Engineer: The target is a catechol 2,3-dioxygenase-like lactoylglutathione lyase family enzyme from Planococcus.

Target sequence: MSSEITHVGLAVPNLDQAMQWYCSVLGFYILSGPTEFDAAEAEVENITQNLQGPEIKKMRNVHLMSMGGVGIELFEFREADLDEGPPTAHRGFFHICLIVENVVEAIERIVQHGGKQRSQIHQMNKDKNHYLVYTEDLFGNILELSSRSTSEMYSNR

Starting minibinder: MSKEEYRDRLARRLASNLYVSGKFYVKDEEIKKWAKEGYEKSLSNLDRGVFEKIVKIAEKFLKEVGDKPLFAEMRKTLEEFKELVKKS

Predicted structure:
């Protein structure tokens, strides 16, 4: 049996801002949602609290899709403390990587609209236009940008 | 991906932008109302009538917001989408 990544989940402090930023800045589109959950209106046993935890009282989520077919599901948990995003030294997923045509132009767009450049640009193969850089979205979540797909960048070559 | 698949994804990108931005960046109530309706139609059934309406409303939106850098990618998407709609 094999598995493939179909989406990643991302908790954000403000779903409307996140949807607007990811769609307008990075070119994602809404596949479905936004959807709201309110525990006061839900059955005692419900799928949202089974999946996300019984302490979740109010939540919104949306499925965004990239042009390449892998999605990002955004979550806003209301009435719960949202910690800072994980630093790279903590356990767990800590970044995603996006294919962009031009890393310099993508950095400029991200920075212009409230994100940050986190690292220098690195060329991963001196004989090829294989570049990567770490950035941050408007909330500090780590976005790696890559000029090519993972298979192109890191194939045994 | 096919040209039709690509066209449909551009339609969803435009409808998404109109949905997420129409409430906050424009005063025109027709744009705000259509942004919600166009978003719903892009999720359920994309046809030429929906494509042409997306073009019309996106043009109104971009005229009202002007050349704001935030919508530069949307403007490029609209121009490419218009060519694909003309050819389909």
């Amino acid at each position: 049996m094999s598995s493939e990544i179909t989406h990643v989940g991302l908790a954000v402090p403000n779903l409307d801002q996140a949807m607007q930023w990811y769609c307008s800045v990075l070119g994602f589109y809404i596949l479905s949602g936004p959807t709201e959950f309110d525990a006061a209106e839900a059955e005692v046993e419900n799928i949202t609290q089974n999946l996300q935890g019984p302490e979740i009282k109010k939540m919104r989520n949306v499925h965004l899709m990239s042009m390449g077919g892998v999605g990002i599901e955004l979550f806003e948990f209301r009435e719960a403390d949202l910690d800072e995003g994980p630093p790279t030294a903590h356990r767990g997923f800590f970044h995603i990587c996006l294919i962009v045509e031009n890393v310099v132009e993508a950095i400029e767009r991200i920075v212009q609209h409230g994100g940050k450049q986190r690292s220098q640009i690195h060329q991963m193969n001196k004989d090829k236009n294989h570049y990567l850089v770490y950035t941050e979205d408007l909330f500090g979540n780590i976005l790696e940008l890559s000029s090519r797909s993972t298979s192109e960048m890191y194939s045994n070559r | 991906m096919s040209k039709e698949e690509y066209r449909d994804r551009l339609a969803r990108r435009l409808a998404s932008n109109l949905y997420v931005s129409g409430k906050f960046y424009v005063k025109d109530e027709e744009i705000k109302k259509w942004a919600k309706e166009g978003y719903e139609k892009s999720l359920s059934n994309l046809d030429r009538g929906v494509f042409e309406k997306i073009v019309k409303i996106a043009e109104k939106f971009l005229k009202e917001v002007g050349d704001k850098p935030l919508f530069a990618e949307m403007r490029k998407t609209l121009e490419e989408f218009k060519e694909l709609v003309k050819k389909s």

Analyst: All structures and binding effects here are computational predictions, with no experimental measurement behind them.

Engineer: The first trial is K3->E in the binder. Is it predicted to bind more strongly than the parent sequence, or more weakly?

Analyst: More strongly, so E3 joins the parent sequence. The swap reverses a charge near the start of helix 1, but neither side chain keeps a lasting contact with the target. Glutamate often suits the beginning of a helix, which might help, though the contacts don't explain the gain.

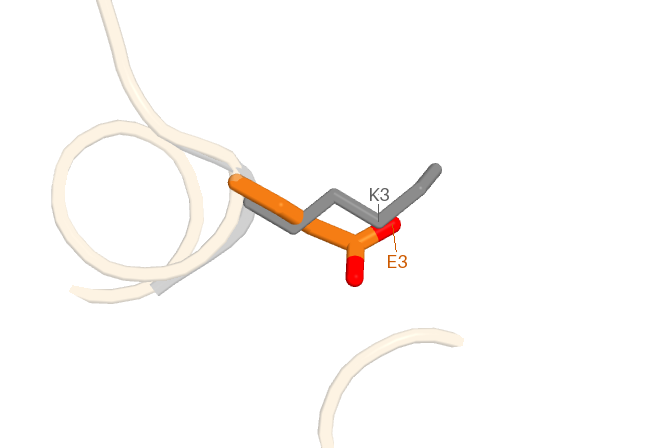
The K3->E site, with no target residue near enough to draw; close-ups show the old side chain in gray, the new one in orange and target residues in blue. The close-ups each come from a single predicted structure, whose polar contacts are dashed; only those that persist from model to model count as bonds in the text.

Engineer: In what direction, if any, would F71->Y move binding?

Analyst: Downward, by prediction, so F71 stays. This loop phenylalanine grazes target S24, whereas tyrosine grazes target Q20, and binder S21 gains a hydrogen bond to that glutamine. The added hydroxyl may be awkward to accommodate here, but such light contacts leave the cause uncertain.

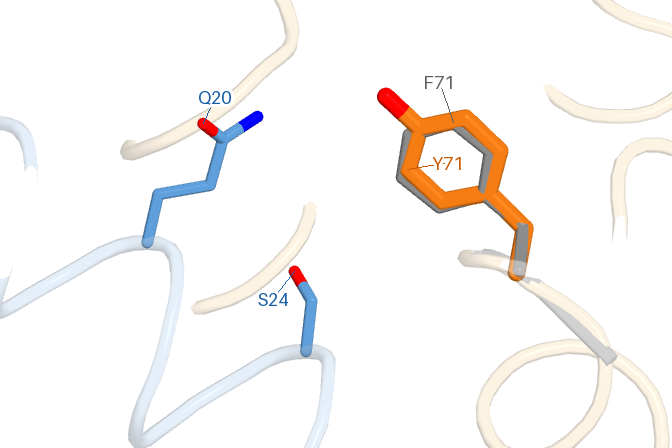
F71->Y with target Q20 and S24.

Engineer: How would you tag L10->Y: better, worse or tie?

Analyst: A predicted tie, and L10 stays. On helix 1, the larger ring turns a faint touch on target M67 into real packing. Binder N17 also settles against target S24, while binder K23 and F24 engage target D16. However, binder R9 loses its packing with target Y29, and binder Y19 leaves target I30 and P34. The gains and losses may simply cancel.

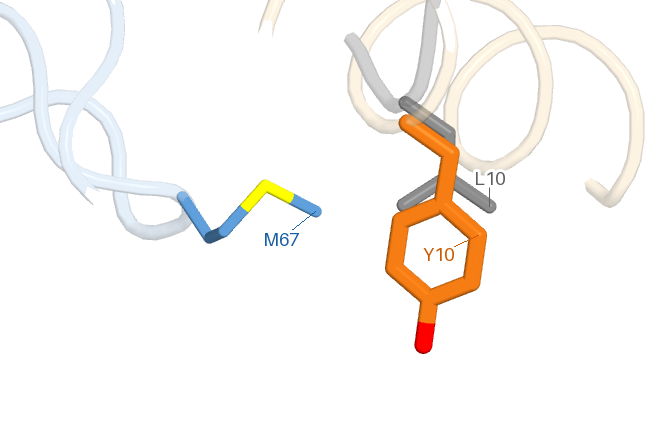
L10->Y with target M67.

Engineer: Suppose I say N17->L would impair recognition of the target. True?

Analyst: True, and severely so in the prediction; the swap is dropped. N17, on helix 1, hydrogen-bonds to target S24. Leucine is similar in size but cannot make that bond, and the variant has no reliable placement on the target. I infer that this spot needs a polar partner for the serine.

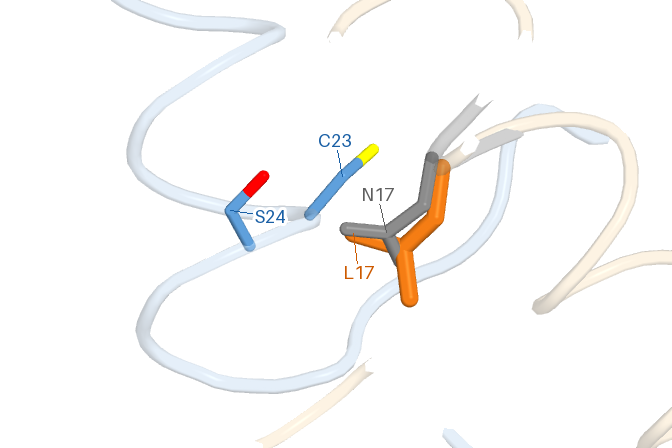
N17->L laid onto the parent's pose, with target C23 and S24.

Engineer: Does L70->T sacrifice binding strength?

Analyst: Yes, the predicted loss is large, so leucine remains. From its loop, L70 rests against target S24 and H113, while its backbone hydrogen-bonds to target R109. With threonine, the binder's position becomes uncertain. A shorter, more polar side chain probably cannot fill the space between those target helices as leucine does.

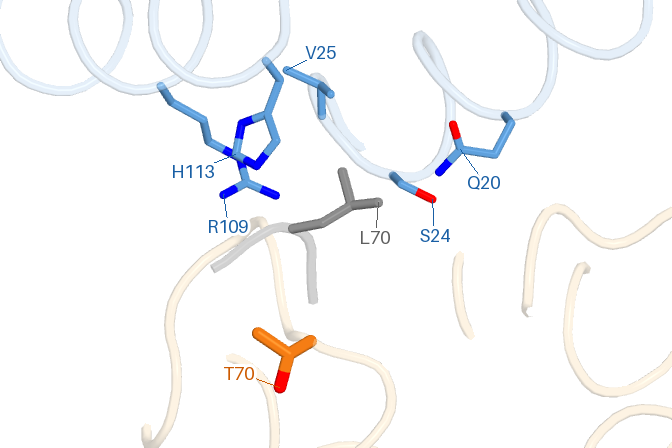
L70->T laid onto the parent's pose, with target Q20, S24, V25, R109 and H113.

Engineer: Is R12->M/Y25->L/L70->Y expected to make a stronger binder or a weaker one?

Analyst: A much weaker one is predicted, and none of the swaps is kept. On helix 1, M12 lies against target Y29 as arginine does, and L25 skims target Q20 as tyrosine does. Y70 retains the leucine's contacts and also reaches target Q20 and V25, while neighbouring binder P69 loses touch with target Q112. The ring might crowd the loop, but the blame cannot be assigned among simultaneous swaps.

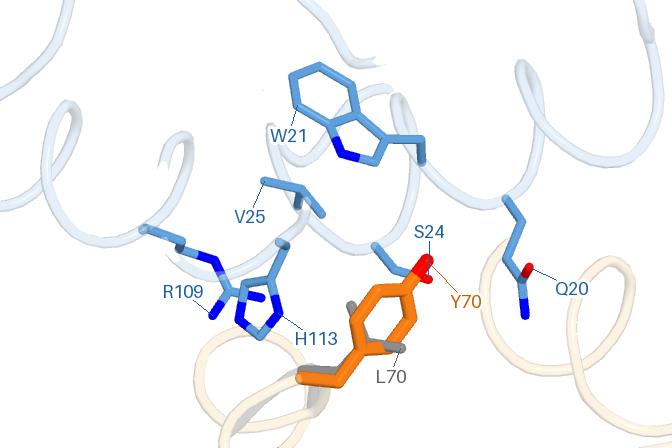
L70->Y with target Q20, W21, S24, V25, R109 and H113.

Engineer: Which way, if at all, does Y19->F/Y39->L/V55->I shift binding?

Analyst: The computed shift is upward, and all of them enter the parent sequence. F19, on helix 1, keeps the tyrosine's packing against target I30 and P34. L39, on helix 2, still meets target I30 but gives up a hydrogen bond to the backbone of target G33. Position 55, on helix 3, has no sustained target contact either way. Binder L43 newly rests against target L31. Nonpolar side chains plausibly suit this hydrophobic strand, though no single swap can take the credit.

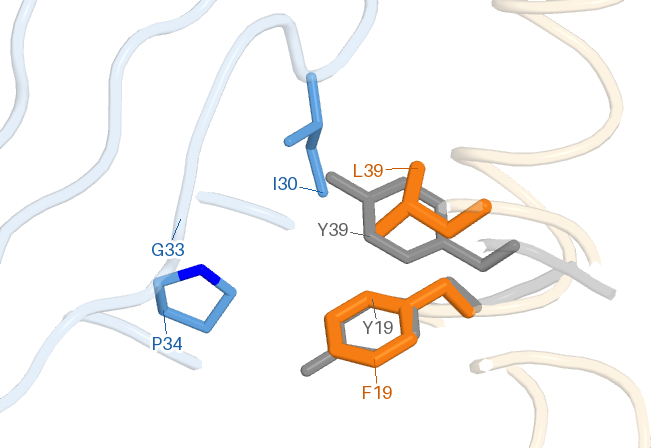
Y19->F and Y39->L with target I30, G33 and P34.

Engineer: Better, worse or tie for S42->A?

Analyst: A tie in the prediction, so S42 is retained. Neither serine nor alanine at this helix 2 position holds a contact with the target, which fits the hydroxyl mattering little to the interface.

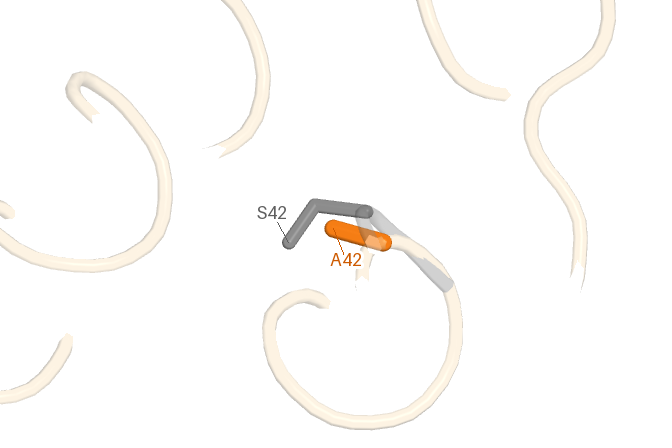
The S42->A site, with no target residue close enough to show.

Engineer: Is it true that Y25->L/L39->F/L43->F would impair recognition?

Analyst: True; modelled recognition suffers badly, and the set is discarded. In the parent sequence, Y25 brushes target Q20, and the helix 2 leucines L39 and L43 sit against target I30 and L31 respectively. The variant finds no dependable binding arrangement. Phenylalanines may be too bulky together along that strand, but losing Y25 could also be responsible.

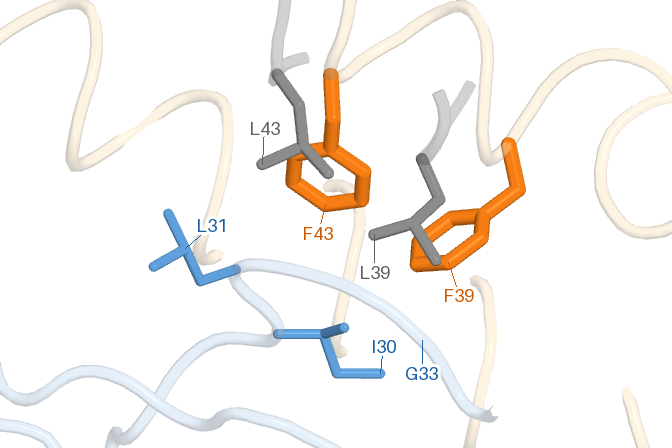
L39->F and L43->F with target I30, L31 and G33.

Engineer: Does K23->W cost any binding strength?

Analyst: Yes, a great deal by prediction, so K23 stays. Neither residue at this helix 1 position makes a persistent target contact, so the contacts offer no direct explanation. Target D16 is nearby, however, and a flexible, positive lysine may suit that acidic neighbourhood better than a bulky, neutral ring.

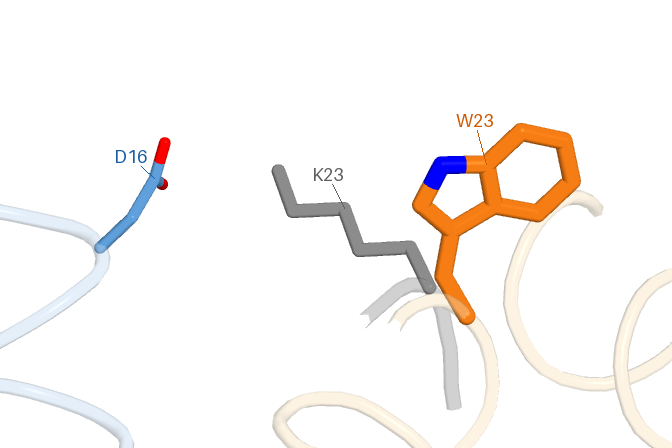
K23->W with target D16.

Engineer: Stronger or weaker than the parent sequence with Y25->H?

Analyst: Far weaker in the model, and tyrosine is kept. Histidine forms a hydrogen bond to target Q20, which the tyrosine only brushes, so the contacts don't account for the drop. Both earlier variants with leucine here also fare badly, albeit alongside other swaps. Perhaps the tyrosine supports the binder's own structure at this end of helix 1.

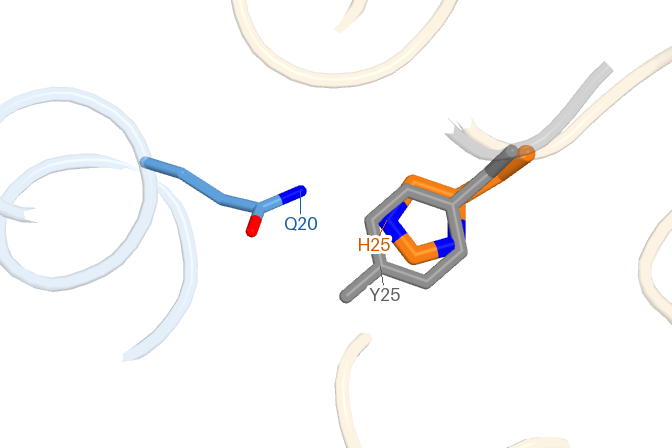
Y25->H with target Q20.

Engineer: Where does R13->Q send binding, if anywhere?

Analyst: Predicted binding goes down, so R13 remains. Glutamine at this helix 1 position preserves the hydrogen bond to the backbone of target G27 and the packing with target Y29 and M67. It loses the packing against G27 itself, while binder Y25 gains a hydrogen bond to target Q20. Arginine's length or charge may matter beyond the bond that both residues can make.

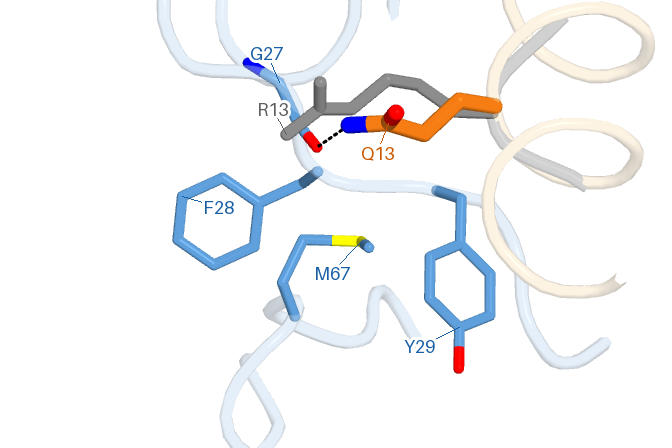
R13->Q with target G27, F28, Y29 and M67.

Engineer: Which tag fits V20->Y/P69->S/A72->E: better, worse or tie?

Analyst: Worse, by a wide predicted margin, and none is carried forward. V20, on helix 1, nestles against target M19, Q20 and C23. Loop residue P69 touches target Q112 and hydrogen-bonds through its backbone to target R109, which A72 on helix 4 just grazes. The variant cannot be placed with confidence. Tyrosine could overfill the valine's site, or serine could loosen the loop, but this trial cannot separate the effects.

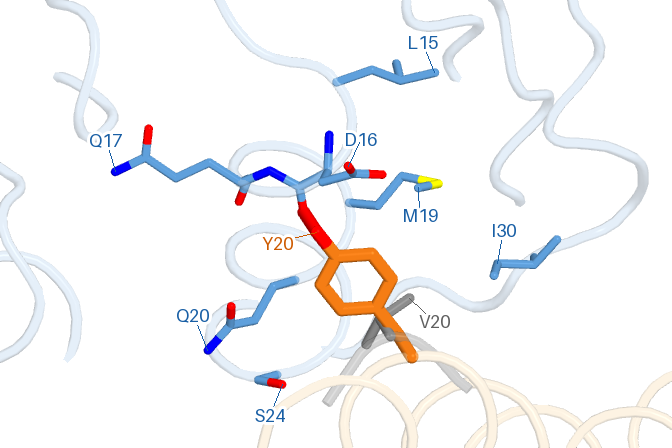
V20->Y with target L15, D16, Q17, M19, Q20, S24 and I30.

Engineer: True or not: L18->A would impair recognition?

Analyst: Not true; recognition is predicted to improve, and A18 joins the parent sequence. Neither residue at this helix 1 position steadily touches the target, but the surroundings change. Binder N17 now nestles against target S24, binder K23 against target D16, and binder F24 against target Q17. Meanwhile, binder R13 loses its packing with target G27, and binder P69 and E73 lose their hydrogen bond and packing, respectively, with target R109. The smaller side chain may let helix 1 settle differently, making the benefit indirect.

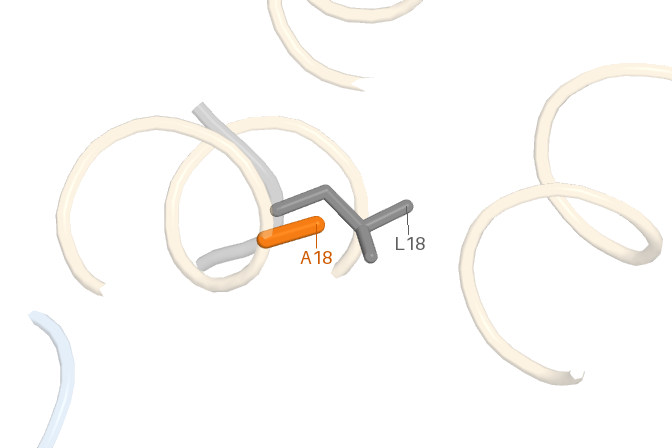
The L18->A site, with no target residue within drawing range.

Engineer: Is binding strength sacrificed with S21->E?

Analyst: Yes, heavily in the prediction, so serine stays. S21, on helix 1, hydrogen-bonds to target S24. Glutamate keeps that bond and adds bonding and packing with target Q20. Yet binder R13 loses its hold on target G27, Y29 and M67, and binder K23 ends up near target R60, another positive charge. The longer, charged side chain probably displaces the helix, trading a local gain for wider losses.

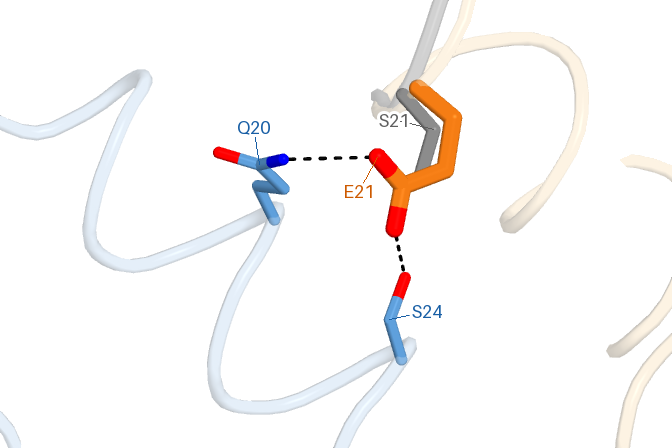
S21->E with target Q20 and S24.

Engineer: Which design comes out best overall?

Analyst: The one carrying K3->E/L18->A/Y19->F/Y39->L/V55->I. It is predicted to bind far better than the starting design, with a confidently modelled interface.

Final sequence: MSEEEYRDRLARRLASNAFVSGKFYVKDEEIKKWAKEGLEKSLSNLDRGVFEKIIKIAEKFLKEVGDKPLFAEMRKTLEEFKELVKKS

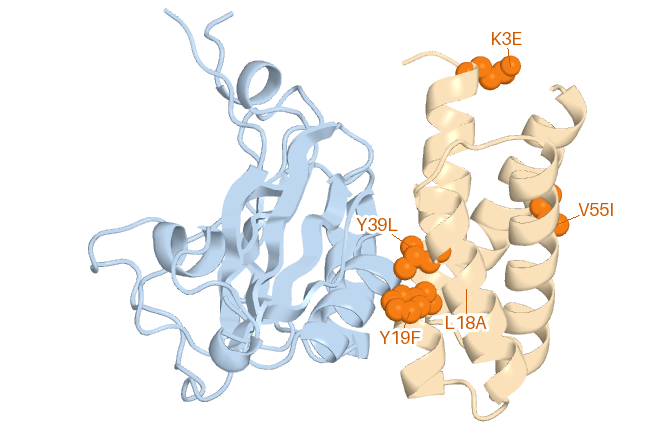
The whole final complex, with the target in pale blue, the binder in pale orange and side chains that differ from the start as orange spheres.

Engineer: What does this target want from a binder?

Analyst: The predictions favor an interface carried mainly by helix 1. Binder Y6, R9, R12 and R13 cover the patch around target Y29 and M67, with arginine preferred over glutamine at 13. Binder R9, R13 and S16 hydrogen-bond to the backbones of target M67, G27 and I30 respectively. Nonpolar binder F19, L39 and L43 cover target I30 and L31.

Along the target's helix, the models favor small polar binder residues N17 and S21 bonding to target S24, and compact binder V20 against target M19, Q20 and C23. Binder K23 forms a salt bridge with target D16, with binder F24 lying alongside. In the loop, binder L70 fits against target S24 and H113 and bonds through its backbone to target R109. With little or no target contact, binder E3, A18, Y25 and F71 are also preferred.

The predictions argue against leucine at binder position 17, glutamate at 21, tryptophan at 23, histidine at 25, threonine at 70 and tyrosine at 71. Larger rings at 20, 43 and 70, and phenylalanine at 39, are suspect, though they appear only in combinations. An extra contact is no guarantee of better predicted binding, especially when it disturbs the rest of the interface.